Client: Which surface of the target does the binder cover?

Consultant: A long, largely hydrophobic face formed by the helices of a WXG100 family type VII secretion target from Brachybacterium phenoliresistens. Every structure and every change in binding here is a computed prediction, unconfirmed by measurement.

Client: The target's sequence is MKKGMNPAAVQQMATQISTAGEDVRGKFDGANARIQELDWTGEDADRYRGEFADQIGQLVQQVVQGAQDFSDRAIQNAQQQTDTSSQ

The starting design, a 90-residue minibinder, is SKIIDKNIRIIKEALKKFLKLMKDIDEDDIEKIQKGVDKFREEVEEVIDEEEEGGGGDDSEEELLKIIIELLTAIIVLLSKIVDFAEKNQ

Co-folded model of the target and the binder:
Amino acid sequence: MKKGMNPAAVQQMATQISTAGEDVRGKFDGANARIQELDWTGEDADRYRGEFADQIGQLVQQVVQGAQDFSDRAIQNAQQQTDTSSQ
Amino acid sequence: SKIIDKNIRIIKEALKKFLKLMKDIDEDDIEKIQKGVDKFREEVEEVIDEEEEGGGGDDSEEELLKIIIELLTAIIVLLSKIVDFAEKNQ
């Protein structure tokens, strides 16, 4: 425990990680909306919009899920280290 | 066009690199992860610098570049927080 943070600080940092993951999701959603609104047409525009929404979107979801899973594990571990509750 | 294809490739590579670095965190190789984050940041800065030097692209291409920079920046922030957490809890 000496090298790590106390459990409350661990939970705070873990929450910051989850929030940063949601920020990545928000940037993607905003980007997708802006790309749809561009005055840009043709085969290149159609292909880009499709690839951005589908392929980038799948990867973004995996990134966001990974951040959430990491945060969840960190919070659970911090609770186990300090949890002396009978509940 | 060529820049559109590059834009998609850069974003995909960045996201895949993040997922790979997350596996390294699970394996407790913090020094490798920090070096990977530093290199990733340098690559993003090079993309930004190339676009600033290029200048004069059309408005659609400039908007797409701004979008990629914002997204890559958010990914860097996320990765930095995860690495900071891992370093402090090692």

The first mutant carries Phe85→Tyr and Gln90→Tyr. Binder Phe85 packs against target Met5, Val10, Met13, Ile17, Phe70 and Ala74, while Gln90 grazes target Lys3. What happens?

Consultant: It comes out about level in the prediction, so the start remains the working design. Tyr85 loses Met5 and Val10 but keeps the rest, and Tyr90 brushes target Phe70. The site apparently tolerates a hydroxyl on the ring.

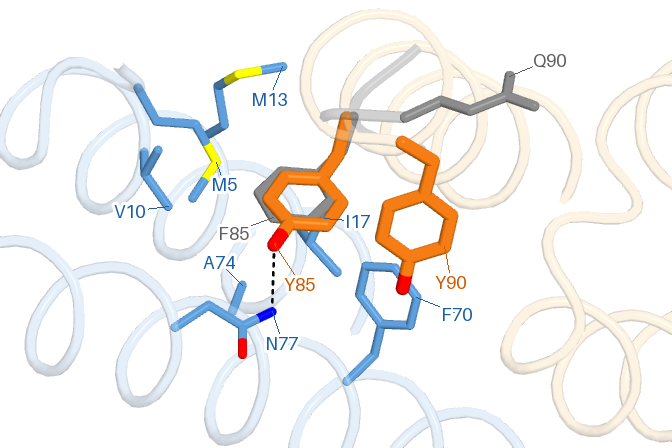
Phe85→Tyr and Gln90→Tyr near target Met13, Ile17 and Phe70, with old side chains gray, new ones orange and target residues blue. Each close-up shows one of several predicted models, with close polar atoms joined by dashes; some don't hold up in repeat predictions, and the text doesn't count them.

Client: What about Ile8→Met with Phe18→Met? Binder Ile8 rests on target Tyr48 and Phe52, and Phe18 on Val63.

Consultant: Predicted binding is essentially unchanged, and neither edit is kept. Met8 adds target Glu51 and Ile56, while Met18 holds Val63. Flexible, nonpolar methionine seems an adequate substitute.

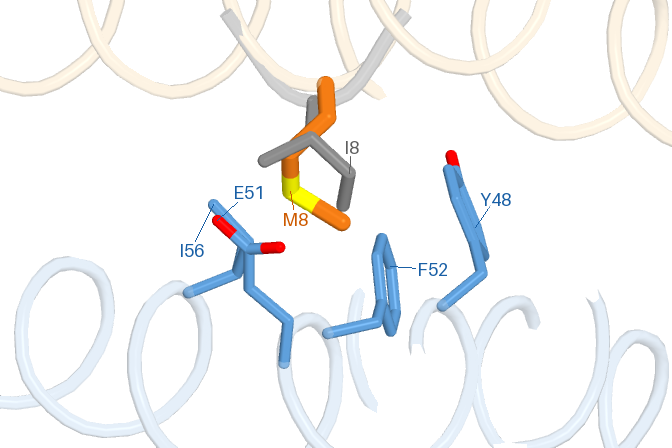
Ile8→Met beside target Tyr48, Glu51, Phe52 and Ile56.

Client: And Leu19→Ala with Leu64→Tyr? Binder Leu19 touches target Gln62 and Val63; Leu64 sits among Ile35, Leu38, Trp40 and Tyr48.

Consultant: This mutant is predicted to bind better and becomes the working design. Ala19 keeps both contacts. Tyr64 trades target Leu38 for Phe52 and hydrogen-bonds to the backbone of Tyr48. A ring with a polar tip plausibly suits this aromatic pocket, though the two edits cannot be separated.

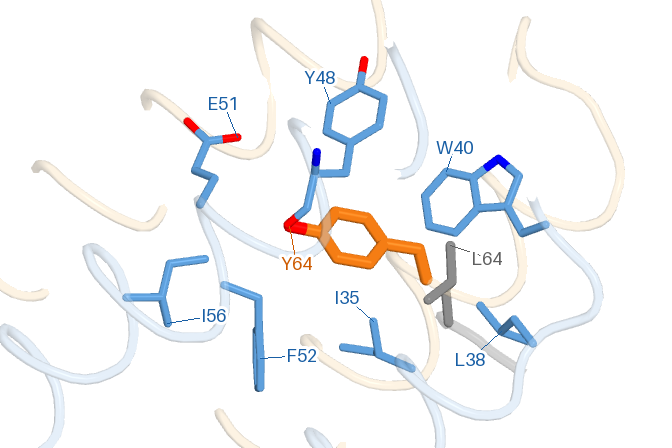
Leu64→Tyr among target Ile35, Trp40, Tyr48 and Phe52.

Client: Take Glu27→Met and Asn89→His. In the working design, Glu27 lies against target Phe70, Arg73 and Ala74, forming a salt bridge with Arg73. Asn89 skims Met5, Val10 and Ala74.

Consultant: The prediction hardly moves, so both are left out. Met27 keeps the packing without the salt bridge, and His89 grazes target Lys2 and Met5. That charge pair appears dispensable.

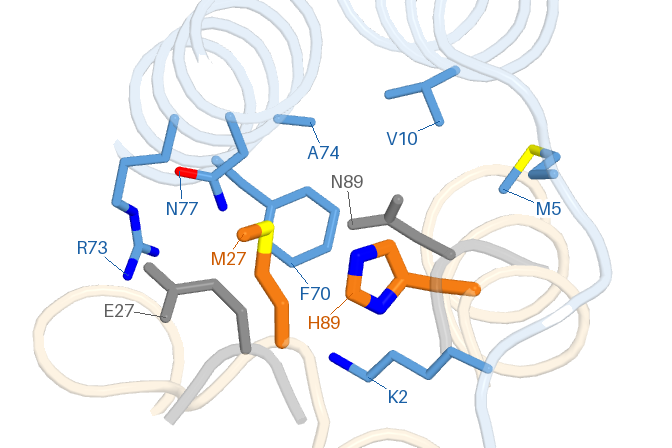
Glu27→Met and Asn89→His near target Met5, Phe70 and Arg73.

Client: How do Ile8→Arg and Ile25→Thr fare? Binder Ile8 now touches target Glu51; Ile25 contacts Phe70 and makes a backbone hydrogen bond to Arg73.

Consultant: They come out behind in the prediction and are dropped. Arg8 forms a salt bridge with Glu51 and touches target Tyr48, but approaches the positive Arg47. Thr25 keeps the hydrogen bond and loses Phe70. Repulsion may outweigh the new bridge, although either edit could be responsible.

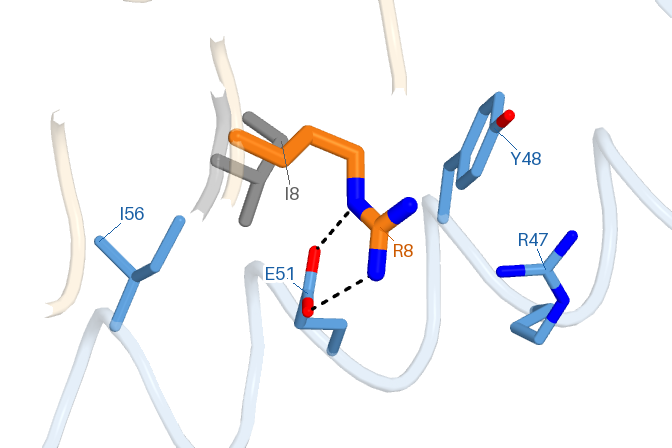
Ile8→Arg beside target Arg47, Tyr48 and Glu51.

Client: Consider Ile33→Leu and Glu61→Met. Binder Ile33 meets target Phe70, while Glu61 lies against Trp40 and Tyr48, close to the similarly charged Asp44.

Consultant: Predicted binding is far worse, and the pair is rejected. The binder has no reliable placement, so there are no new contacts to read. Removing a repulsion might be expected to help, and the old contacts do not explain the loss.

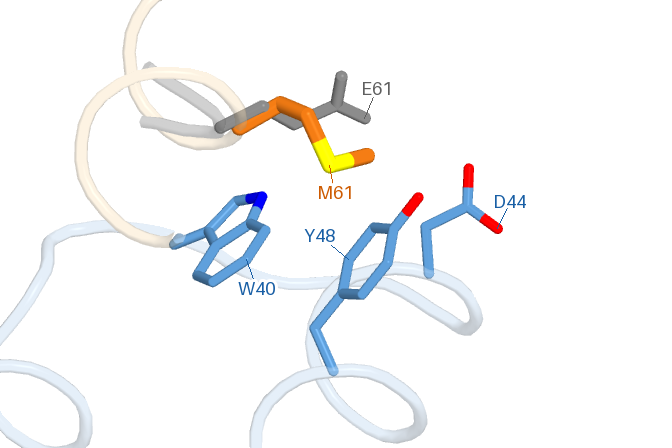
Glu61→Met overlaid on the earlier pose, near target Trp40, Asp44 and Tyr48.

Client: What of Ile4→Leu and Met22→Ile? Binder Ile4 touches target Tyr48. Met22 rests on Gly66 and Phe70, with a backbone hydrogen bond to Arg73.

Consultant: This one comes out ahead in the prediction and takes over as the working design. Leu4 keeps Tyr48; Ile22 keeps Gly66 and Phe70, without the hydrogen bond. Elsewhere, binder Leu15 gains target Val60, and binder Glu61 no longer crowds target Asp44. A subtly improved fit is plausible, but the contacts single out neither edit.

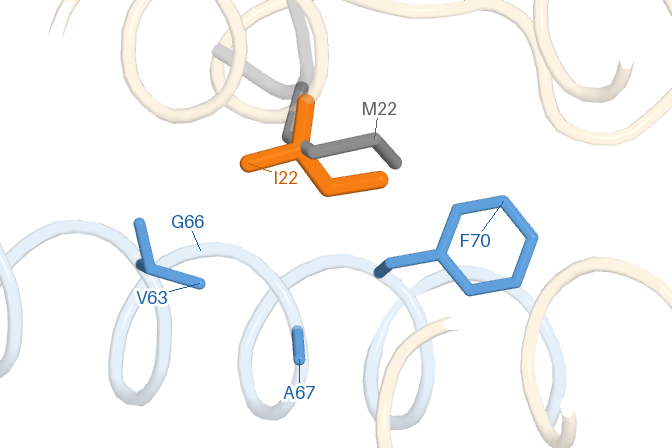
Met22→Ile against target Val63, Gly66, Ala67 and Phe70.

Client: Suppose we add Ser1→Asp and Glu61→Leu. Binder Ser1 makes a backbone hydrogen bond to target Tyr48, and Glu61 now only brushes Trp40 and Tyr48.

Consultant: The mutant is predicted to bind much worse, with no dependable pose, and is discarded. Asp1 might be repelled by nearby target acids, but this is also the second large loss involving a hydrophobic residue at binder position 61.

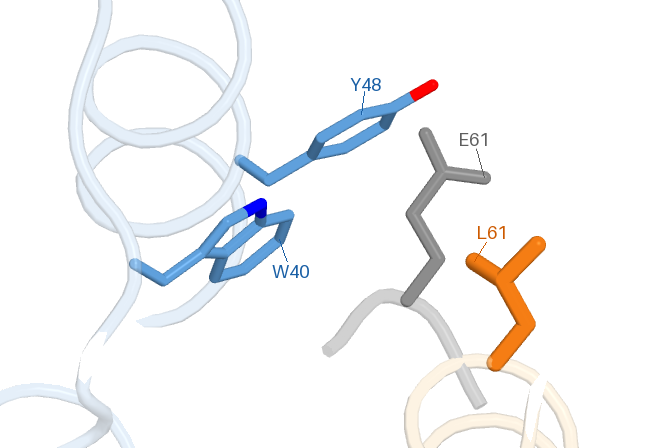
Glu61→Leu overlaid on the earlier pose, beside target Trp40 and Tyr48.

Client: And Ile67→Lys with Ile75→Val? Binder Ile67 packs against target Ala31, Arg34 and Ile35, and Ile75 against Val24 and Val60.

Consultant: The prediction puts it far behind and cannot settle on a pose, so the working design stands. Lys67 would bring positive charge to a largely nonpolar patch beside Arg34, and the smaller Val75 could leave a gap.

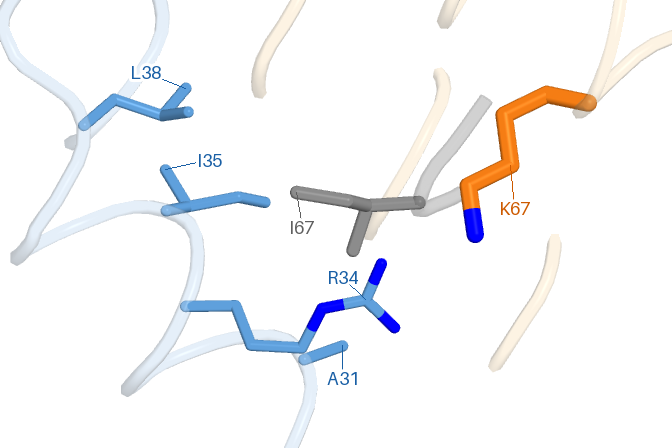
Ile67→Lys overlaid on the earlier pose, near target Ala31, Arg34 and Ile35.

Client: How about Asp28→Glu and Glu70→Tyr? Binder Asp28 has no lasting contact with the target, and Glu70 forms a salt bridge with target Arg34.

Consultant: Both go, because predicted binding is much worse and the placement uncertain. Tyrosine cannot replace the negative charge facing Arg34, which is the likelier cause, though Glu28 could disturb the binder's own loop.

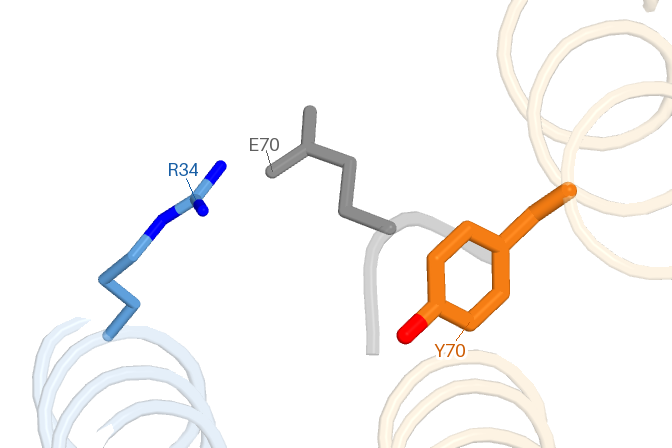
Glu70→Tyr overlaid on the earlier pose, beside target Arg34.

Client: What do Ile67→Leu and Asn89→Phe do? Binder Ile67 touches target Ala31, Arg34 and Ile35, and Asn89 now rests on Met5.

Consultant: They fall far behind in the prediction and are set aside. Phe89 adds target Val10 and Ala74, but Leu67 loses Ile35. The salt bridge from binder Glu70 to Arg34 also goes, as do two binder residues' contacts with target Val60. Extra packing at one end may come at the expense of the fit elsewhere.

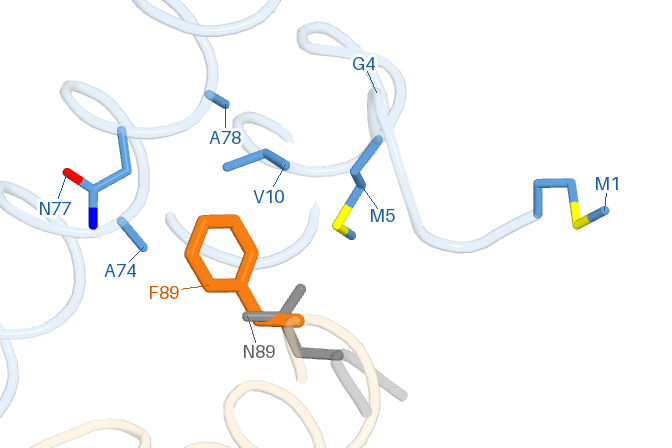
Asn89→Phe near target Met5, Val10 and Ala74.

Client: Take Leu71→Arg and Gln90→Glu. Binder Leu71 nestles against target Lys27, Phe28 and Phe52, while Gln90 grazes Lys3 and Gly4.

Consultant: This mutant is predicted to bind far worse, lacks a credible pose and is not kept. Arg71 is the natural suspect, since it would bury a charge between two aromatic rings and beside a lysine.

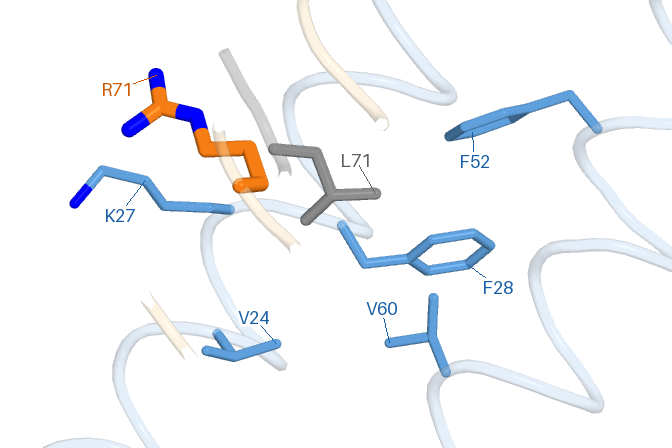
Leu71→Arg overlaid on the earlier pose, among target Lys27, Phe28 and Phe52.

Client: And Ile82→Ala with Phe85→Tyr? Binder Ile82 contacts target Ala67 and Phe70, and Phe85 still fills the patch around Met13 and Ile17.

Consultant: It comes out a long way behind in the prediction, leaving the working design in place. The binder docks differently: Ala82 now meets target Tyr48 and Phe52, and Tyr85 has no stable contact. Tyr85 is tolerated in the first mutant, so lost bulk at position 82 seems the likelier cause.

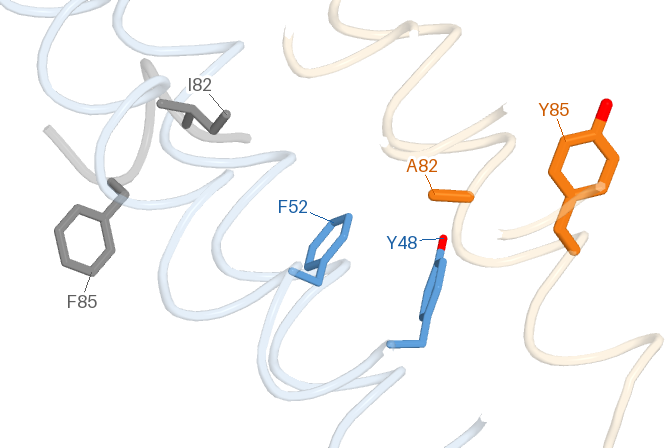
Phe85→Tyr and Ile82→Ala, with the old binder overlaid on the mutant's pose, and target Tyr48 and Phe52.

Client: What about Ile25→Asn and Glu27→Gln? Both binder residues touch target Phe70. Ile25 has its backbone bond to Arg73, and Glu27 now hydrogen-bonds to Asn77.

Consultant: The prediction is roughly a tie, so neither carries forward. Asn25 keeps the backbone bond but loses Phe70; Gln27 gives up Asn77 and rests on Phe70 and Ala74. This loop seems forgiving, which points more toward Arg8 than Thr25 in their earlier pairing.

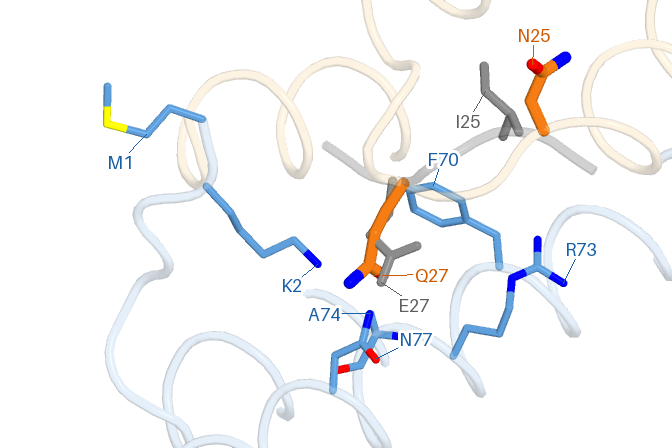
Glu27→Gln and Ile25→Asn near target Phe70, Arg73 and Asn77.

Client: Consider Ile22→Leu and Glu61→Ile. Binder Ile22 covers target Gly66 and Phe70, and Glu61 lightly touches Trp40 and Tyr48.

Consultant: It is predicted to bind much worse, without a trustworthy pose, and is dropped. Methionine, leucine and isoleucine at position 61 all accompany this result, each with a different partner edit. Glu61 may therefore matter, perhaps to the binder's own structure, though its slight contacts do not show why.

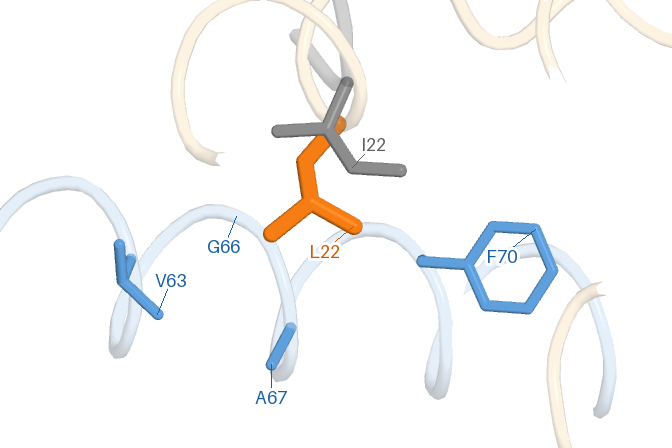
Ile22→Leu beside target Val63, Gly66, Ala67 and Phe70.

Client: How do Lys81→Trp and Ile82→Leu compare? Binder Lys81 touches target Ile17, and Ile82 touches Ala67 and Phe70.

Consultant: They are predicted to bind about equally well, so the working design stays. Trp81 lies on target Met13 and Gln16, and Leu82 on Ile17 and Phe70. Leucine probably preserves the nonpolar bulk needed there, while the large ring brings no evident benefit.

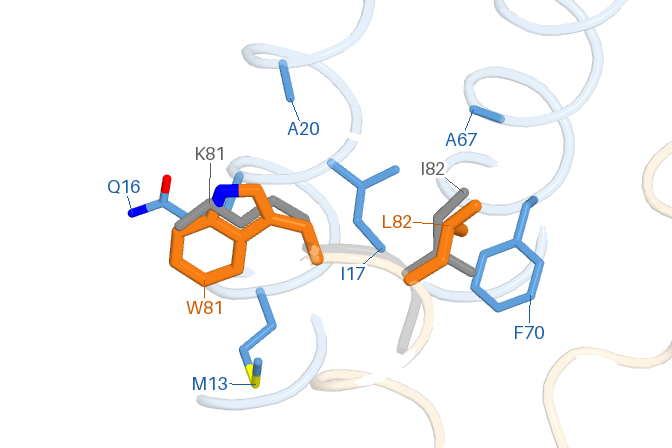
Lys81→Trp and Ile82→Leu near target Met13, Gln16, Ile17 and Phe70.

Client: And Glu27→Tyr with Ile82→Lys? Binder Glu27 contacts target Phe70 and Asn77, while Ile82 sits on Ala67 and Phe70.

Consultant: This pair comes out behind in the prediction and is not adopted. Tyr27 keeps the Asn77 hydrogen bond and packs against target Arg73 and Ala74. Lys82 turns toward Gln16, Ile17 and Ala20, and binder positions 22, 27 and 82 all lose Phe70. Uncovering that ring is a plausible cost.

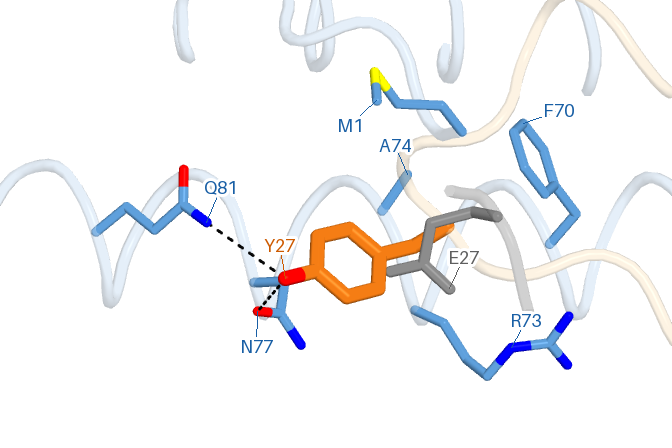
Glu27→Tyr near target Phe70, Arg73, Ala74 and Asn77.

Client: What happens with Leu71→Ile and Ile82→Ala? Binder Leu71 contacts target Lys27, Phe28 and Phe52, and Ile82 contacts Ala67 and Phe70.

Consultant: The mutant is predicted to bind far worse and is rejected. Ile71 touches Lys27 and Val60 but loses both aromatic rings, while Ala82 only skims the target. Both edits appear to loosen the hydrophobic packing.

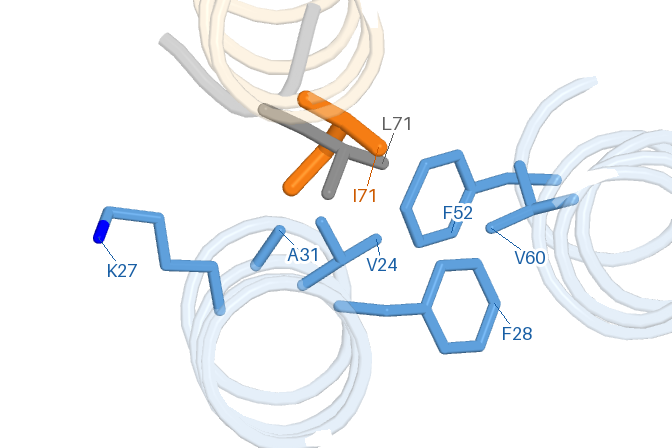
Leu71→Ile among target Lys27, Phe28, Phe52 and Val60.

Client: Which design is best overall?

Consultant: The working design, carrying Ile4→Leu, Leu19→Ala, Met22→Ile and Leu64→Tyr. It is predicted to bind far better than the start, with a confidently modelled interface. Its sequence is SKILDKNIRIIKEALKKFAKLIKDIDEDDIEKIQKGVDKFREEVEEVIDEEEEGGGGDDSEEEYLKIIIELLTAIIVLLSKIVDFAEKNQ

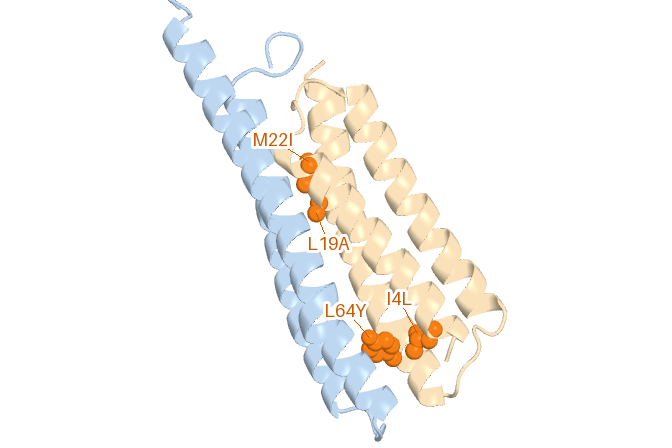
The final complex, with the target pale blue, the binder pale orange and side chains that differ from the start as orange spheres.

Client: So what does this target want from a binder?

Consultant: The predictions favor a continuous hydrophobic stripe along the binder's third helix. Tyr64 occupies the target's Trp40, Tyr48 and Phe52 pocket and offers a hydrogen bond. Aliphatic Ile67, Leu71, Ile75 and Leu78 cover the middle, position 82 suits isoleucine or leucine against target Phe70, and an aromatic at 85 covers target Met13 and Ile17. On the binder's first helix, Leu4, Leu15, a small Ala19 and Ile22 line the neighboring stretch. Binder Glu63 and Glu70 supply negative charge opposite target Arg34.

Because the edits come in pairs, individual causes remain inferences. Still, the predictions argue against positive charge at binder positions 8, 67, 71 and 82, alanine at 82, and hydrophobic replacements for Glu61 or Glu70. Even swapping leucine and isoleucine at 67 or 71 looks risky, whereas binder positions 25, 27 and 81 appear to leave room for variety.